Fitting a helical minibinder to FliE

A helical surface that mixes hydrophobic and charged side chains poses a double problem: a partner must cover the greasy patches without stranding charges away from water. The target here was such a surface on Bacillus FliE, a flagellar hook-basal body protein.

Target sequence: MISKIGNSPQMTFQGDKLKSSSEVQQQFSSFLKNALNEVNTSQIHSNDMTTKLVHNQGVELHDVLIAQQKASVAMQLTLEVRNKGVEAYQEIMRMHV

The starting minibinder, 90 residues long: SNEKVVKAVEDFLKDLRELFLILLDLLSDEELEEFVDAFKEFVDEIEEEAEEQEAGVPENENIRFRRMLIRMLYEELDDLREILEEKKKQ

A model of the two together, with the target as the first chain:
């Protein structure tokens, strides 16, 4: 009979039992923060396109303006989505059952 | 009011879809899948918390209305998945 020698490694449980409303909001907010980091990288890319335009390196003005507009709108929408997601969550959970 | 809750959900989903459509041009397919997965987790937690609150409560109009709101969230999730799958075909 194999005796129990050494305990199993300390496992981090992946499934928390129940998540609070604070934890749900934190998970969604953390995702949106990561998305904002990706949008910021796109903003840096649009600045690079502006430099290429000034140096006449195969980039037209309308391409630069479109890239800048997309990055700016994405940044604004990410913040709005986070705020509206929290509001929608709160309104759904406030309903009395 | 019920109108206030519906508007909050609709406004959220409208902006979420608009953001996703812009991100199609900015993010990789893997990053877009992470976006969809994060939204799924958000909706799943809402459903789980709602089910906990409804446990042992007889069916009523507020329970049915909240379930309709959660269905709206899952329908948007399905729509975003379809949009992503169509993007991947291109």
């Amino acid at each position: 009979m194999i005796s129990k020698i050494g305990n199993s490694p300390q496992m981090t449980f992946q499934g928390d039992k129940l998540k609070s409303s604070s934890e749900v909001q934190q998970q969604f907010s953390s995702f949106l923060k990561n998305a904002l980091n990706e949008v910021n990288t796109s903003q840096i890319h649009s600045n690079d396109m502006t430099t290429k335009l000034v140096h006449n390196q195969g980039v037209e003005l309308h391409d630069v303006l479109i890239a800048q507009q997309k990055a700016s709108v994405a940044m604004q929408l990410t913040l709005e989505v986070r705020n509206k997601g929290v509001e929608a969550y709160q309104e759904i959970m406030r309903m009395h059952v | 009011s019920n109108e206030k809750v519906v508007k909050a959900v609709e406004d959220f989903l409208k902006d979420l879809r608009e953001l996703f459509l812009i991100l199609l041009d900015l993010l990789s397919d893997e990053e877009l899948e992470e976006f969809v997965d994060a939204f799924k987790e958000f909706v799943d937690e809402i459903e789980e918390e709602a089910e906990e609150q409804e446990a042992g409560v007889p069916e009523n109009e507020n329970i049915r209305f909240r379930r309709m709101l959660i269905r709206m969230l899952y329908e948007e999730l399905d729509d975003l998945r379809e949009i992503l799958e169509e993007k991947k075909k291109q």

Every structure and binding outcome below was an in silico prediction, not a measurement. Each design was made by editing the current lead, initially this starting binder.

The first design changed Leu19 to Tyr, Ile22 to Pro, Gln53 to Glu and Asn60 to Asp, which together were predicted to hinder binding severely. No reliable pose emerged. In helix 1, Leu19 had rested against target Ala74, Leu77, Thr78 and Val81, and Ile22 against target Lys70 and Val73. Proline may have distorted the helix, or tyrosine crowded the patch, but neither was tested alone.

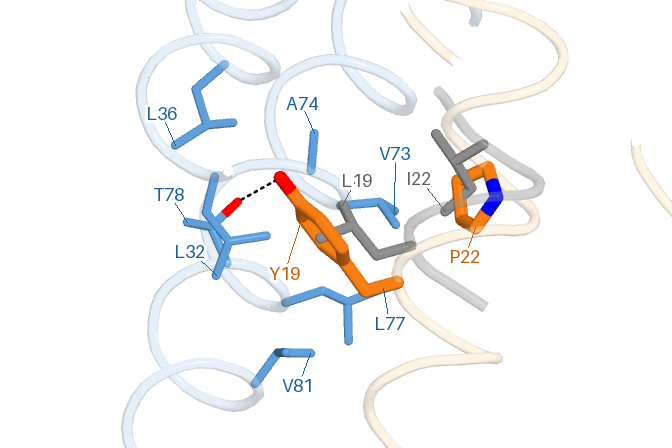
Leu19 to Tyr and Ile22 to Pro near target Val73, Leu77 and Val81, with old side chains gray, new ones orange and target residues blue. These views use one predicted model apiece and draw its polar contacts as dashes; the discussion ignores those that don't recur across predictions.

Given Leu19 to Arg, Glu31 to Met, Phe65 to Ile and Arg66 to Glu, the model expected greatly diminished binding. It could not place the binder confidently. Arginine plausibly brought charge into Leu19's largely nonpolar site. The other edits endangered Glu31's contact with target Glu38 and helix 3's hold on target Ile92, Met93 and Met95.

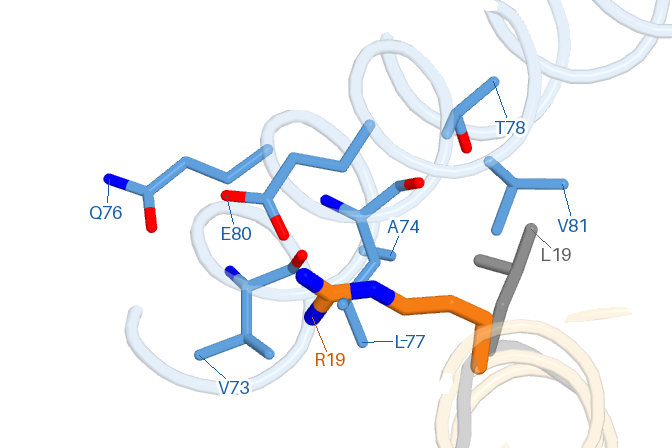
Leu19 to Arg, laid onto the earlier pose, near target Ala74, Leu77 and Val81.

Ala8 to Trp, Phe12 to Trp, Leu27 to His and Arg66 to Trp gave a far worse predicted binder. Its position was again uncertain. Phe12 had nestled among target Phe28, Val81, Lys84, Gly85 and Ala88, with binder Ala8 a turn away. Two tryptophans there may have been too bulky, though the other edits could have contributed.

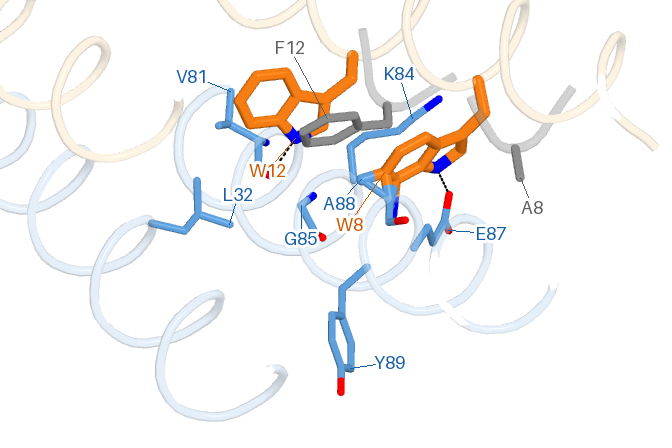
Phe12 to Trp and Ala8 to Trp near target Val81, Gly85 and Ala88.

Ala38 to Gly, in helix 2, was predicted to help binding. Alanine had leaned on target Phe31, which glycine only grazed. Binder Glu41 gained a hydrogen bond to target Gln27, and binder Val5 and Glu49 gained packing against target Ile92 and Tyr89, respectively, while binder Phe42 left target Gly85. Removing a methyl group perhaps let the helices settle differently. This became the current lead.

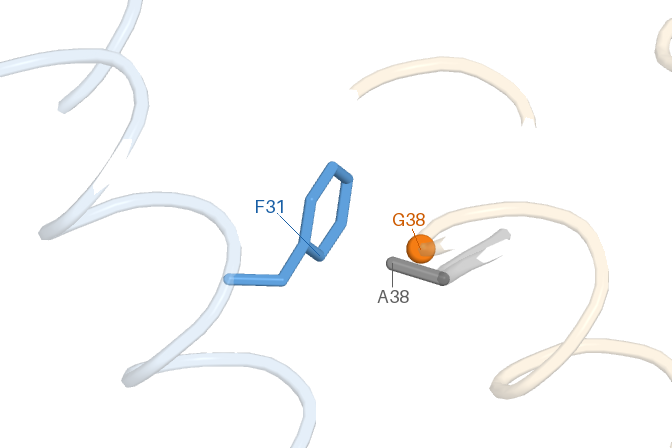
Ala38 to Gly beside target Phe31.

With Ile46 changed to Thr, the model expected essentially unaltered binding. Both side chains met target Tyr89 from helix 2, suggesting that a smaller branched residue sufficed. Some contacts shifted elsewhere, and the edit was not kept.

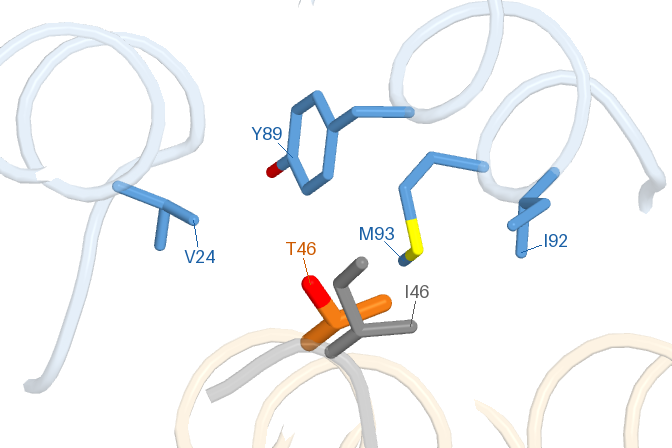
Ile46 to Thr near target Val24, Tyr89 and Ile92.

Leu23 to Met brought no real change in predicted binding. Leucine had only brushed target Val39 and Ala74, and methionine brushed just the former, so this helix 1 position probably contributed little.

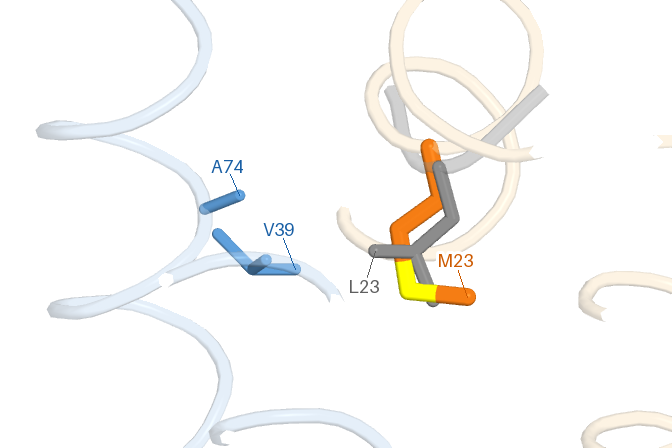
Leu23 to Met near target Val39 and Ala74.

Together, Phe12 to Leu, Asp25 to Gln, Leu26 to Ser and Phe42 to Leu were computed to be binding-neutral. Leu12 retained target Val81, Lys84 and Gly85 but lost Phe28 and Ala88, while Leu42 lay against target Gln27, Phe28 and Phe31. Asp25's salt bridge to target Lys70 vanished, and Ser26 formed a hydrogen bond to target Glu38. Gains may have offset losses, and the current lead stood.

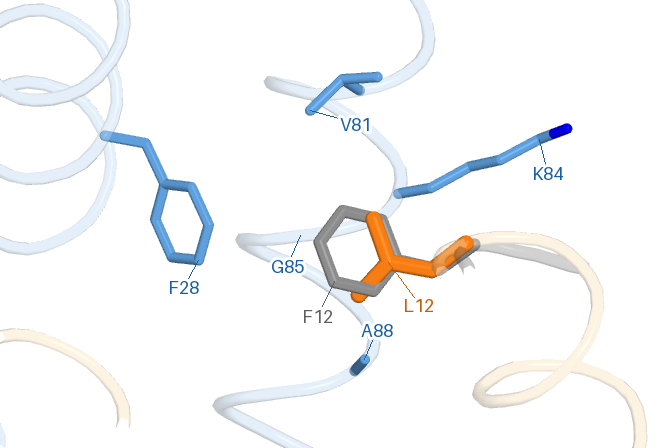
Phe12 to Leu among target Phe28, Val81, Lys84 and Gly85.

Given Glu41 to Gln, Glu45 to Asp, Glu49 to Asn and Glu54 to Ser, all in helix 2, the model expected improved binding. Glu41 and Glu45 had both formed salt bridges with target Lys19. Now Asp45 held that bridge and also packed against the lysine, while Asn49 hydrogen-bonded to its backbone instead of to target Tyr89. Gln41 gave up target Gln27, Ser54 nearly released target Val97, and binder Ile46 and Gln53 reached target Ile92 and Met93, respectively. A less acidic face with shorter side chains may have suited the target's Lys19 loop, although no single edit could be credited. All four joined Gly38 in the current lead.

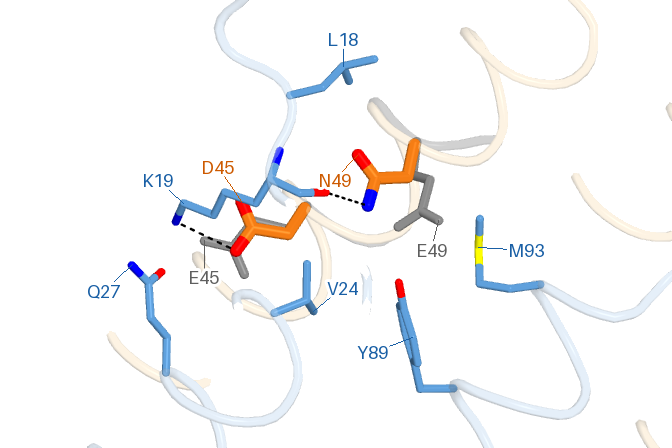
Glu49 to Asn and Glu45 to Asp near target Lys19, Val24 and Tyr89.

Asp15 to Ala, in helix 1, left predicted binding about the same. Aspartate had paired with target Lys84 but also sat near the negative target Glu80. Alanine, touching target Val81 and Lys84, removed an attraction and a repulsion that perhaps cancelled.

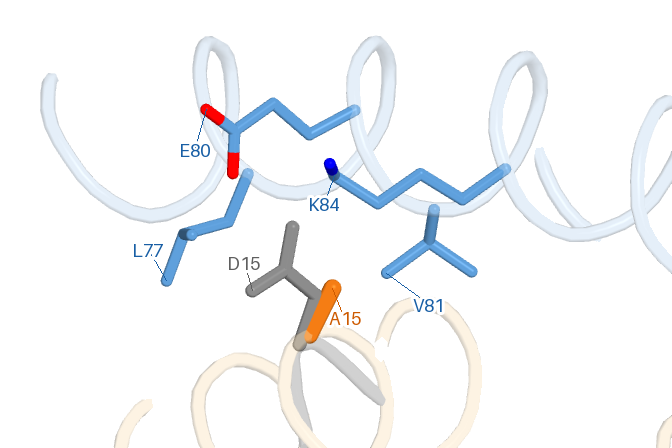
Asp15 to Ala near target Glu80, Val81 and Lys84.

For this binder, Ile22 to Val was neutral in the model. Valine stayed against target Lys70 and exchanged target Val73 for Ala74, so the smaller hydrophobe apparently served equally well.

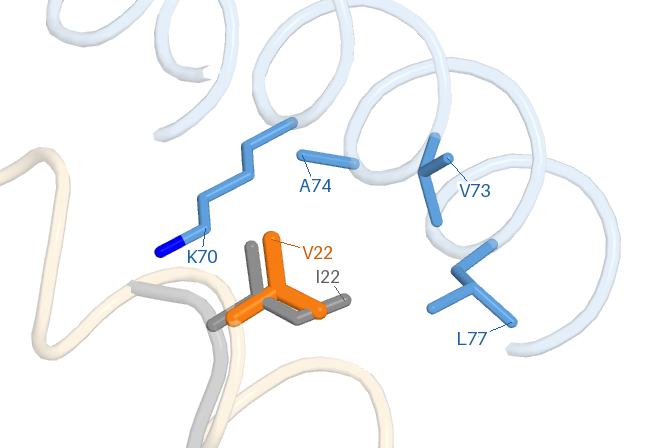
Ile22 to Val near target Lys70, Val73 and Ala74.

Given Asp25 to Ser, expected binding was practically unaltered. The salt bridge to target Lys70 dwindled to a glancing contact. This pair, near the end of helix 1, may have been worth little because water competed for both charges.

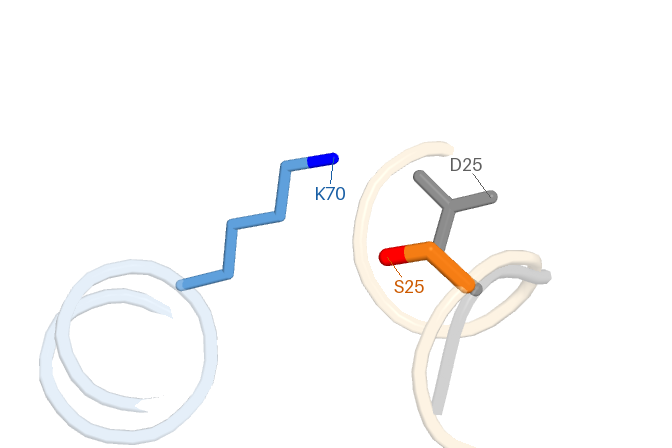
Asp25 to Ser beside target Lys70.

Ala8 to Val, Phe12 to Gly, Gly38 to Met and Asp45 to Ile produced a much worse predicted binder. Gly12 kept only a faint touch on target Lys84, vacating the ring's broad site. Met38 pressed on target Phe31, Ile45 could not form the salt bridge to target Lys19, and Val8 traded target Glu91 for Glu87. Losing the ring was a likely cause, but was not isolated.

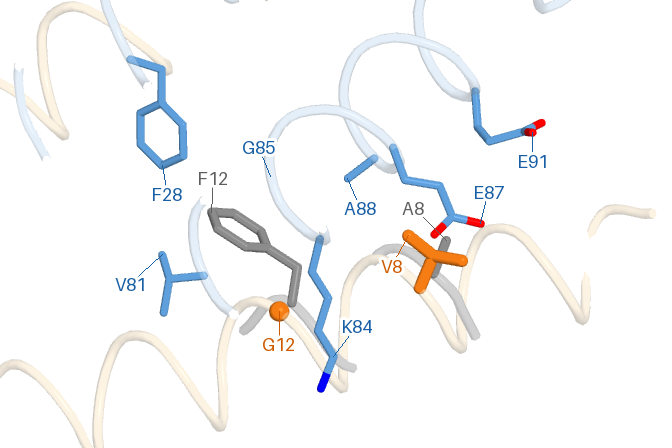
Phe12 to Gly and Ala8 to Val near target Phe28, Lys84 and Ala88.

Arg66 to Lys, in helix 3, was predicted to be binding-neutral. Lysine preserved the packing against target Ile92 and Met95 and added hydrogen bonds to their backbones. Either long, positive side chain seemed adequate.

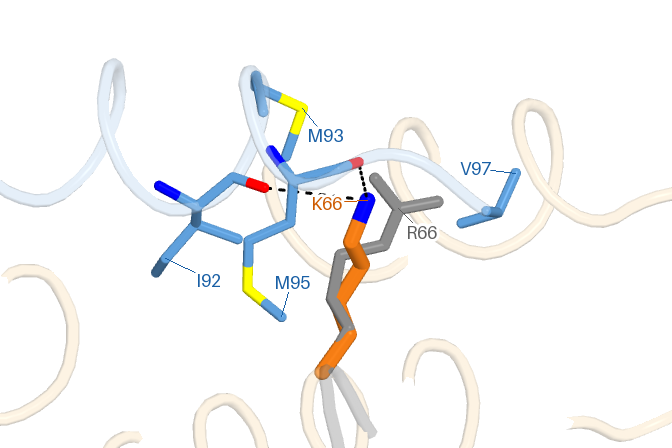
Arg66 to Lys near target Ile92 and Met95.

When Ile46 to Thr was tried on the newer lead, the model expected unaltered binding. Threonine maintained the contacts with target Tyr89 and Ile92, again suggesting tolerance for a smaller branched residue.

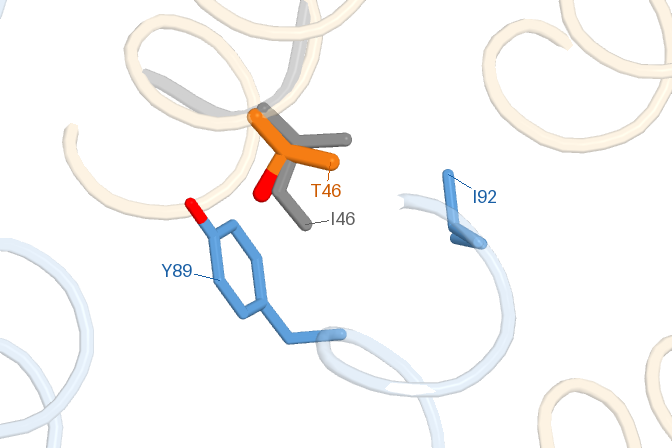
Ile46 to Thr beside target Tyr89 and Ile92.

Phe39 to Tyr made no appreciable change in computed binding. Either ring merely skimmed target Phe31 from helix 2, and the added hydroxyl found no target partner.

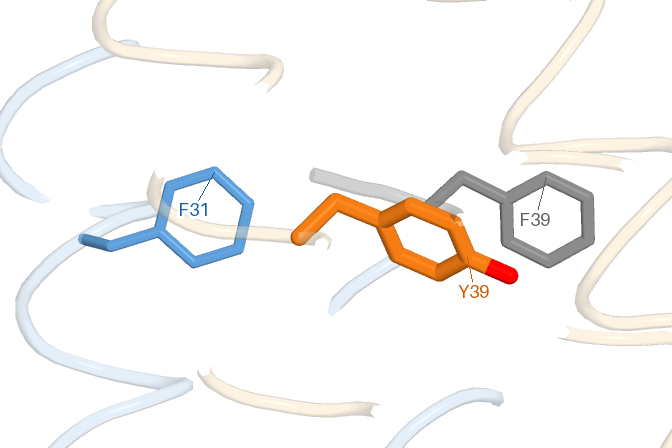
Phe39 to Tyr beside target Phe31.

Ile63 to Val was modelled as binding-neutral. The shorter side chain lost steady contact with target Val97, implying that helix 3 depended little on this touch at the target's tip.

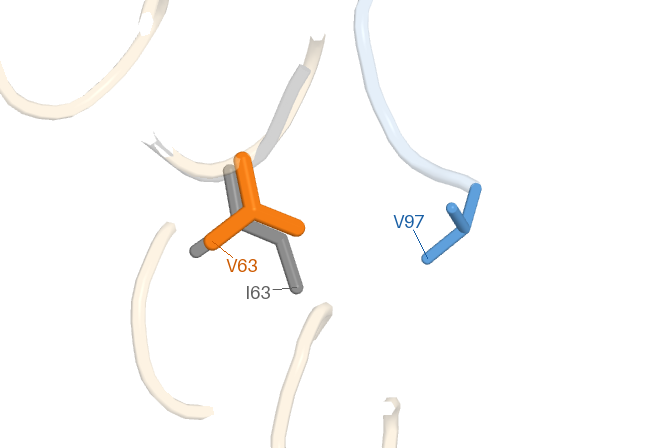
Ile63 to Val near target Val97.

The best design overall carried Ala38 to Gly, Glu41 to Gln, Glu45 to Asp, Glu49 to Asn and Glu54 to Ser, and none of the neutral edits. It was predicted to bind far better than the start, with a confidently modelled interface.

Final sequence: SNEKVVKAVEDFLKDLRELFLILLDLLSDEELEEFVDGFKQFVDDIEENAEEQSAGVPENENIRFRRMLIRMLYEELDDLREILEEKKKQ

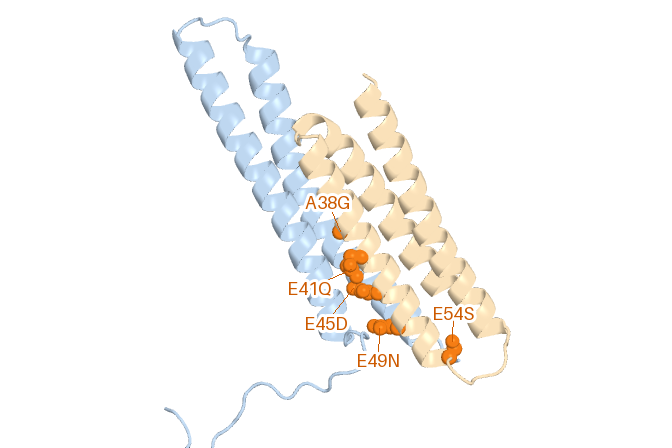
The final complex, with the target pale blue, the binder pale orange and side chains that differ from the start as orange spheres.

The predictions favored a hydrophobic center on binder helix 1, with Phe12 over target Val81, Gly85 and Ala88, and Leu19 against target Ala74 and Leu77. Leucine was tolerated at position 12 in one combination. Binder Phe35 and Phe42 covered target Phe31 and Phe28, while arginine or lysine at binder position 66 met target Ile92 and Met95. On helix 2, the predictions favored glycine at 38, opposite target Phe31, and a less acidic set of residues that included Asp45 and Asn49 beside target Lys19. The salt bridges from binder positions 15 and 25 were individually dispensable.

The changes to avoid, all seen only in combinations, included tryptophan or glycine at binder position 12, tyrosine or arginine at 19, proline within helix 1, and glutamate or tryptophan at 66.